Biochemist: The target is a minor fimbrial subunit from Enterobacterales, or possibly one domain of it.

Target sequence: MNSTLKMISAAVFTTLFAGYANAAADNVNIQITGRVIASPCTTVNGGQNPLTVSLGDDISASSLQSAGSNSPWVEFDVALTGCPAGTTNVKATFTGSADTVDGTRWLNTAASKALNTSVELKDKATNVMLSNGSMLTAPVASNKATFKLKTAAYSSQGNATPGDISTVILASFVYQ

Starting binder: SEEKRIREAVYEEIARETAENYKRNVGGIDPEEMYEIAKENMKEYMKENGAEDVYERFLEVLKEALQ

This is the structural model for those sequences.
């Protein structure tokens, strides 16, 4: 009885090694991957690019005389429309040139620039400052997402001189 | 509801993001002053976006994130 079972066991061990043969050239695993992402909104600011925001033509140098002073705030929107169903929010990343004196502000790059000036950008609702690399999330409601912002001229050192102010900030969007 | 869960998740992210932006760009106001500004302004903002029902959750997450 044990000898017959041992002979059957010898035949069975051949069968056990046959179970490993599925890795030999008889089959292959095919891995298929992909990613489904939220659909983008179709339009930014009615197709305006660049969106131009003026700080004003008549900012008094005296309003920027003291260290840490700013010009009056100018409110503006970055509005995305045509946001399809299933897109719940938009994340913006703001990038540009940081000011060299105060890196939480944006560099004045005007050709005939006012000295000792930079640009502030804030989220209007939370009053939180937005600097180079800052991210902001807007909810999608009624097929729209709106970033409500405000901006001003700033003088970290004070003693701003007459001249121009200009900066360019890129808003890059990721949809969720 | 699933819609409310999604709204809640979005505004929880907004609250944490707000705290991160504040901490990154500290400009001389303390966290309590920042919280009170956000509390006042976000009430109308969230109402405009149909998110009034998650306003208290937003404030709770913001306060926690500012600590």
């Amino acid at each position: 009885m044990n000898s017959t079972l041992k002979m059957i066991s010898a035949a069975v061990f051949t069968t056990l090694f046959a179970g490993y043969a599925n890795a030999a050239a008889d089959n292959v695993n095919i891995q298929i991957t992909g990613r489904v992402i939220a659909s983008p909104c179709t339009t930014v600011n009615g197709g305006q690019n660049p969106l131009t925001v003026s700080l004003g033509d008549d900012i008094s140098a005296s309003s920027l005389q003291s260290a840490g002073s700013n010009s009056p705030w100018v409110e503006f929107d970055v509005a995305l429309t045509g946001c399809p169903a299933g897109t719940t929010n938009v994340k913006a990343t703001f990038t540009g040139s940081a000011d060299t004196v105060d890196g939480t502000r944006w560099l004045n790059t005007a050709a005939s620039k006012a000295l000792n000036t930079s640009v502030e950008l804030k989220d209007k609702a939370t009053n939180v400052m937005l600097s180079n690399g800052s991210m902001l999330t807007a909810p999608v409601a009624s097929n729209k997402a709106t970033f409500k912002l405000k901006t001003a001229a700033y003088s970290s050192q004070g003693n701003a001189t007459p001249g121009d102010i200009s900066t360019v900030i890129l808003a890059s969007f990721v949809y969720q | 509801s699933e819609e409310k869960r999604i709204r809640e998740a979005v505004y929880e992210e907004i609250a944490r993001e707000t705290a991160e932006n504040y901490k990154r760009n500290v400009g001389g106001i303390d966290p309590e002053e920042m919280y009170e500004i956000a509390k006042e302004n976000m009430k109308e903002y969230m109402k405009e976006n149909g998110a009034e029902d998650v306003y208290e959750r937003f404030l709770e997450v913001l306060k926690e994130a500012l600590q």

Structural biologist: Every structure and every effect on binding here is a computed prediction, not a measurement.

Biochemist: Would V to I at position 10, with M to F at position 34, disrupt binding?

Structural biologist: No, predicted binding improves, and this mutant becomes the template. On the binder's first helix, I10 keeps target N89 and trades P139 for T88. On the second, F34 lies against target V128, as methionine does. Bulkier hydrophobic groups may fit these spots better, but neither edit can be credited alone.

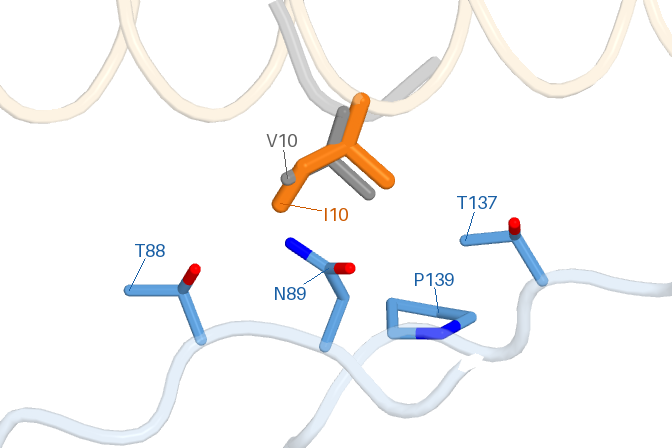
V to I at position 10 near target T88, N89 and P139, with the old side chain gray, the new one orange and target residues blue. Each close-up shows one of several predicted models, with close polar atoms joined by dashes; some don't hold up in repeat predictions, and the text doesn't count them.

Biochemist: Consider E to R at position 13 and Y to E at position 22. Do they raise, lower or preserve binding?

Structural biologist: They lower predicted binding, so the template stays. Binder E13 forms a salt bridge with target K91, whereas R13 hydrogen-bonds to N89 and Q176 and touches T137. Position 22 only grazes the target either way. Putting a positive charge near the lysine is a plausible cost.

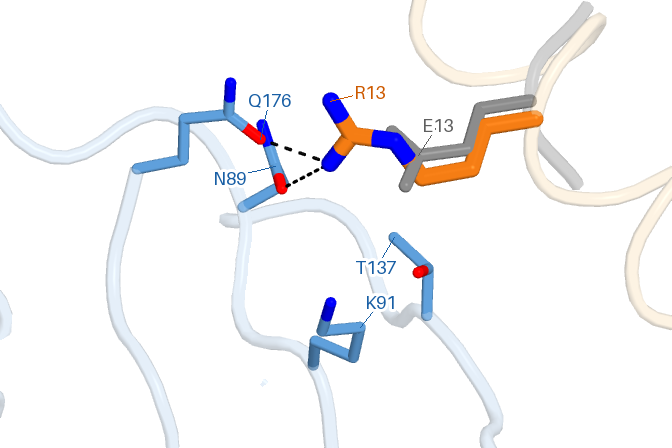
E to R at position 13, with target N89, K91, T137 and Q176.

Biochemist: Tell me what E to G at position 17, plus Y to K at position 45, does to affinity.

Structural biologist: Predicted affinity falls sharply, with no reliable docking. In the template, E17 pairs with target K91, rests against M135 and L136, and hydrogen-bonds to T137, including its backbone. Glycine has no side chain for that and tends to weaken helices. The second edit removes the ring lying against target A125.

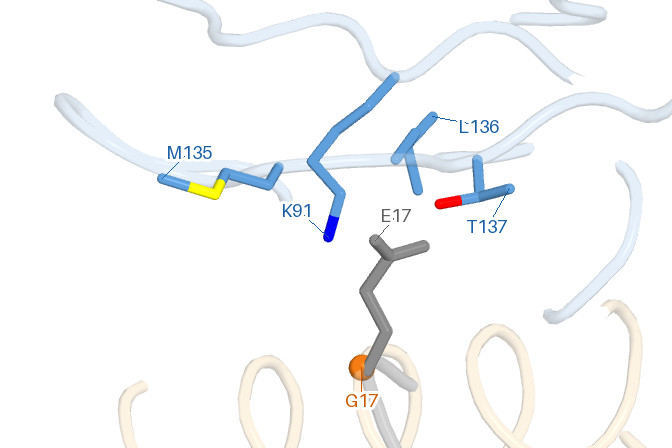
E to G at position 17, overlaid on the earlier pose, with target K91, M135, L136 and T137.

Biochemist: Give a verdict on E to Y at position 17 and F to Y at position 34: tighter, looser or the same?

Structural biologist: Far looser, as modelled, and the binder cannot be placed with confidence. Tyrosine at 17 lacks the charge to pair with target K91, while at 34 it brings a hydroxyl to the nonpolar contact with target V128. Either could hurt.

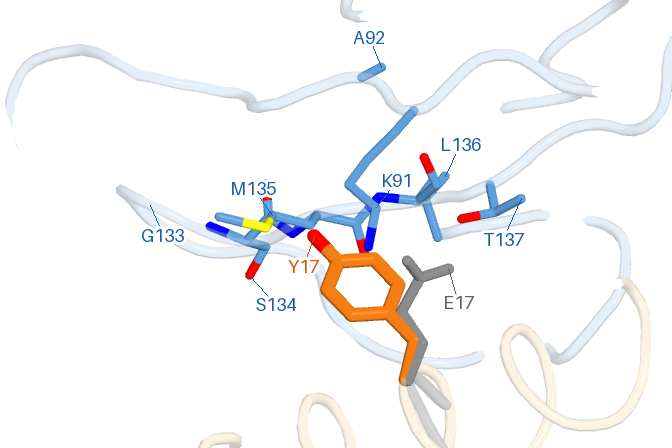
E to Y at position 17, overlaid on the earlier pose, with target K91 and G133 through T137.

Biochemist: If we introduced V to D at position 26, should we expect improvement?

Structural biologist: Yes, improvement is expected, and this is the new template. Valine in this binder loop only brushes target T104. Aspartate sits against target M129 and hydrogen-bonds to its backbone. Binder R24 also gains a hydrogen bond to the G133 backbone, and N25 to the M129 backbone and S131. The edit seems to secure this whole polar cluster.

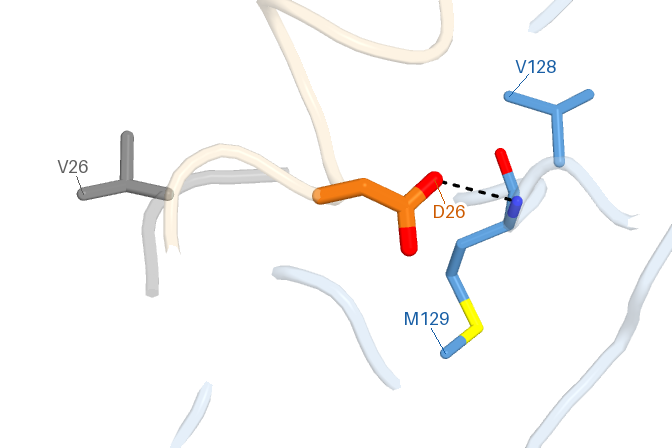
V to D at position 26, with the old binder overlaid on the new pose, near target V128 and M129.

Biochemist: Will the target be bound less tightly after T to Y at position 18 and R to Y at position 24?

Structural biologist: Yes, much less tightly by prediction, with no dependable pose. Binder T18 nestles against target T126, where a ring may not fit. Binder R24 hydrogen-bonds to the backbone of target N132 and G133, which tyrosine would struggle to mimic.

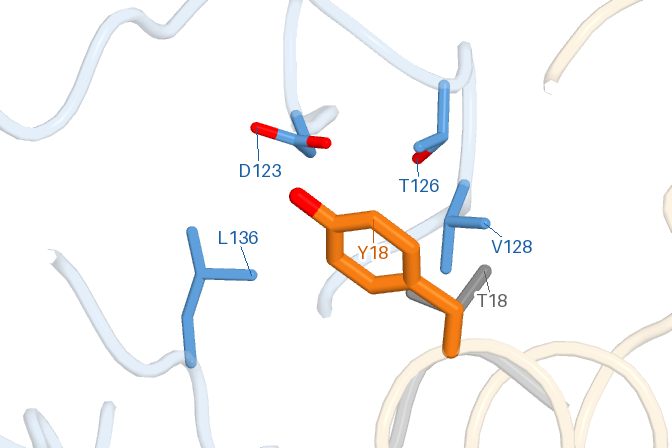
T to Y at position 18, with target D123, T126, V128 and L136.

Biochemist: Would M to Q at position 42, with E to D at position 48, disrupt binding?

Structural biologist: Yes, predicted binding is badly disrupted, and the pose shifts. In the template's second helix, M42 covers target A125 and T126, and E48 forms a salt bridge with target K148. Neither replacement holds a stable contact. Glutamine may be too polar, or aspartate too short.

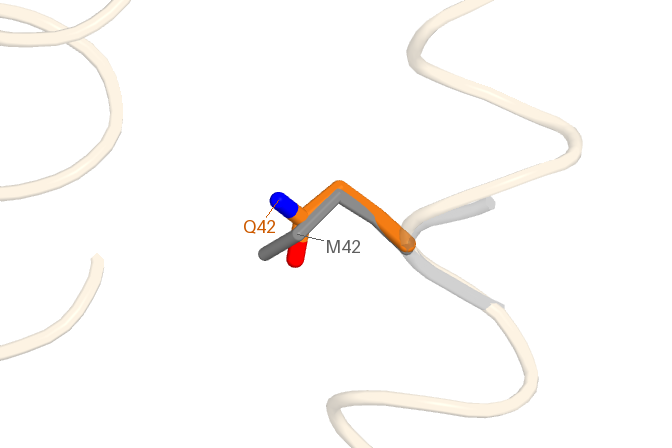
M to Q at position 42, with the old binder overlaid on the new pose and no target residue near enough to draw.

Biochemist: Consider D to E at position 26 and I to M at position 37. What happens to binding?

Structural biologist: It drops in the prediction. Binder E26 keeps aspartate's contacts with target M129, but M37 only skims target N127, where isoleucine sits snugly, and binder A38 loses target T126. Looser packing along the second helix may be responsible.

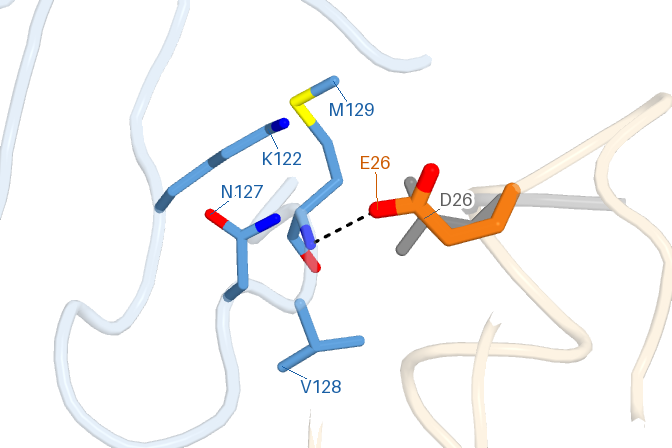
D to E at position 26, with target K122, N127, V128 and M129.

Biochemist: Tell me what N to V at position 25 does to affinity.

Structural biologist: It lowers predicted affinity greatly. Binder N25 hydrogen-bonds to target S131, S134 and the M129 backbone. Valine touches T104 and M129, but its side chain cannot form such bonds. Binder R24 and D26 also lose their bonds to the G133 and M129 backbone. This lone edit suggests that the asparagine organizes the cluster.

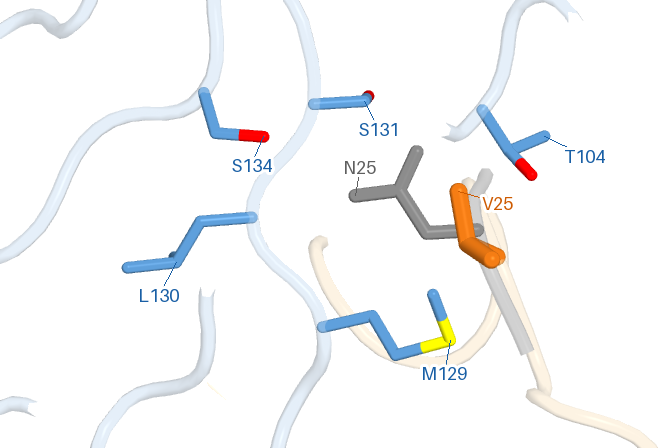
N to V at position 25, with target T104, M129, S131 and S134.

Biochemist: Your verdict on I to F at position 10 and E to H at position 17?

Structural biologist: Much looser in the prediction, without a credible docked position. Phenylalanine may crowd target T88 and N89, and histidine cannot supply the negative charge for target K91. Like glycine and tyrosine there, it removes the carboxylate, though each comes with another edit.

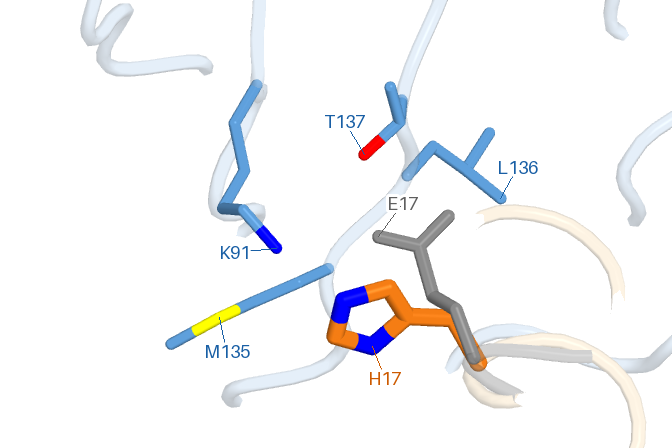
E to H at position 17, overlaid on the earlier pose, with target K91, M135, L136 and T137.

Biochemist: Should we expect improvement from A to N at position 38 and N to V at position 41?

Structural biologist: No, expect a steep decline, with the placement left uncertain. Binder A38 sits against target T126, perhaps with no room for more. Binder N41 has only glancing contact with target K124, A125 and N127, though valine there could also disturb the helix.

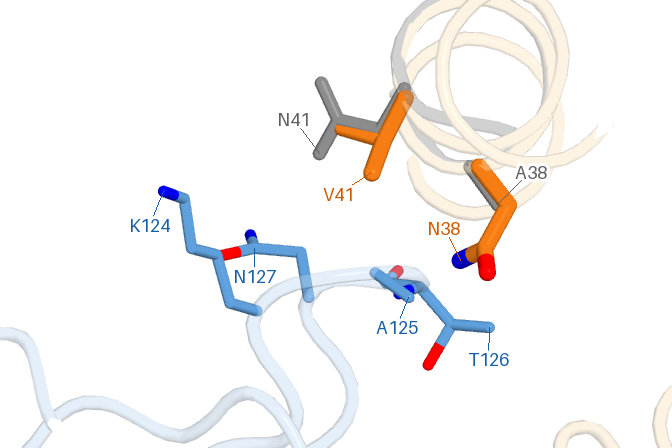
N to V at position 41 and A to N at position 38, overlaid on the earlier pose, with target K124 through N127.

Biochemist: Will the target be bound less tightly after N to H at position 25 and A to V at position 38?

Structural biologist: Yes, modelled binding is far weaker. Binder V38 still meets target T126. H25 touches target T104 and M129 but makes none of asparagine's hydrogen bonds, and binder R24 lets go of the N132 and G133 backbone. Being polar is apparently not enough at 25.

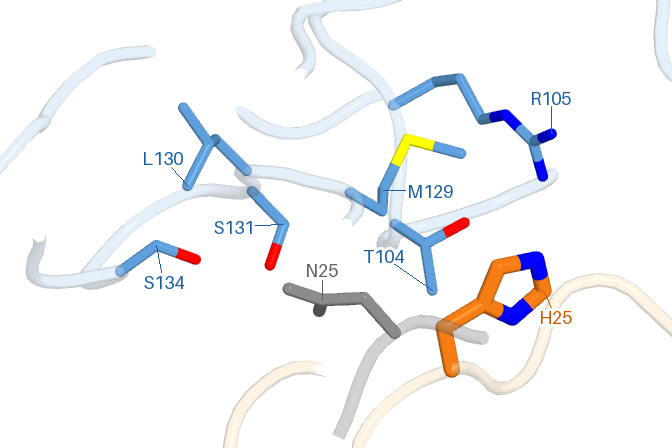
N to H at position 25, with target T104, M129, S131 and S134.

Biochemist: Would I to Q at position 6, with E to D at position 48, disrupt binding?

Structural biologist: Yes, severely, in the prediction. Binder Q6 gives up isoleucine's contact with target T88, and D48 again fails to pair with target K148. Binder I10 also loses N89, and E17 its salt bridge to K91, so the first helix may be less well seated. The share of each edit is unclear.

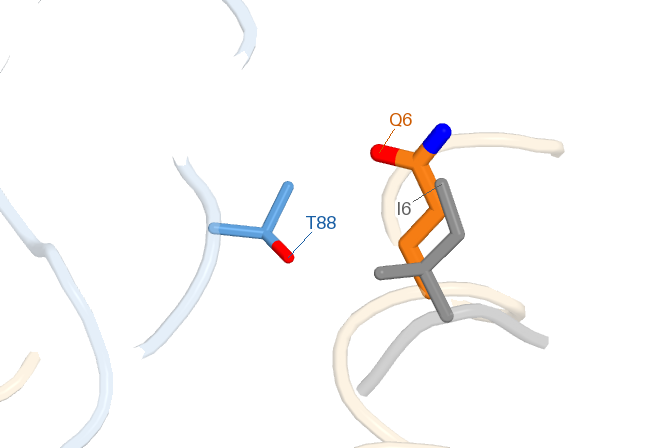
I to Q at position 6, with target T88.

Biochemist: Consider E to D at position 17 and A to L at position 65. Is binding raised, lowered or preserved?

Structural biologist: Raised, by prediction, and both edits enter the template. Binder D17 keeps the salt bridge to target K91, the hydrogen bonds to T137 and the contacts with M135 and L136. Binder I10 gains P139, E13 gains T137 and N25 gains T104. The shorter acid may let the helix settle closer. L65, on the third helix, has no lasting target contact, but an indirect contribution remains possible.

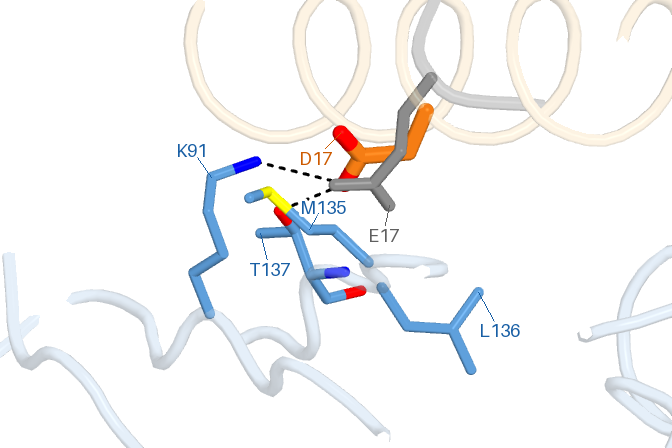
E to D at position 17, with target K91, M135, L136 and T137.

Biochemist: Tell me what Y to H at position 11, plus N to H at position 25, does to affinity.

Structural biologist: Predicted affinity goes down, so the template stands. Binder position 11 loses only a faint contact with target P139. H25 retains just target T104, and binder D26 loses its bond to the M129 backbone. Again, the missing asparagine bonds are the likelier cause.

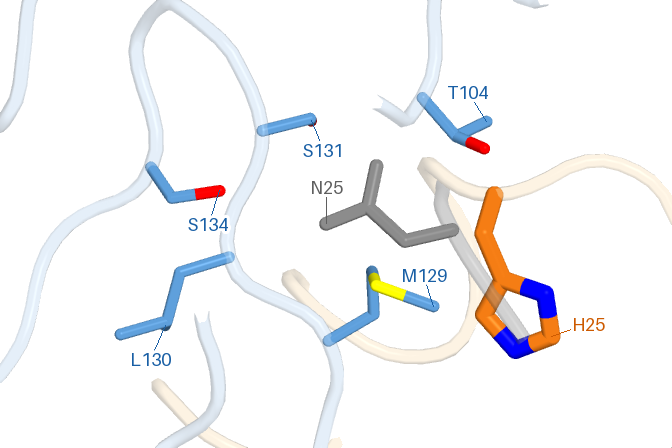
N to H at position 25, with target T104, M129, S131 and S134.

Biochemist: Which design is best overall?

Structural biologist: The one carrying I10, D17, D26, F34 and L65. Its predicted binding is far better than the starting binder's, and its interface is modelled with confidence.

Final binder: SEEKRIREAIYEEIARDTAENYKRNDGGIDPEEFYEIAKENMKEYMKENGAEDVYERFLEVLKELLQ

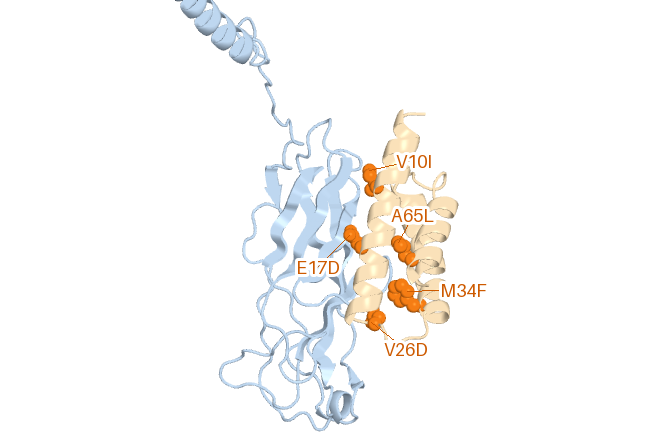
The final complex, with the target pale blue, the binder pale orange and side chains that differ from the start as orange spheres.

Biochemist: What does this target want from a binder?

Structural biologist: The predictions favor acids at binder positions 13 and 17 facing target K91, with D17 also bonding to T137. They favor N25 and D26, beside R24, hydrogen-bonding to the target stretch from M129 to S134. Around these they favor close packing: I6 and I10 at target T88, F34 at V128, I37 at N127, M42 and Y45 at A125, and small T18 and A38 at T126.

They disfavor removing the acids facing K91, replacing N25, enlarging 18 or 38, making 6 or 42 polar, and shortening E48, although its salt bridge is absent from the final model. Only positions 25 and 26 are edited alone, so the other preferences are more tentative.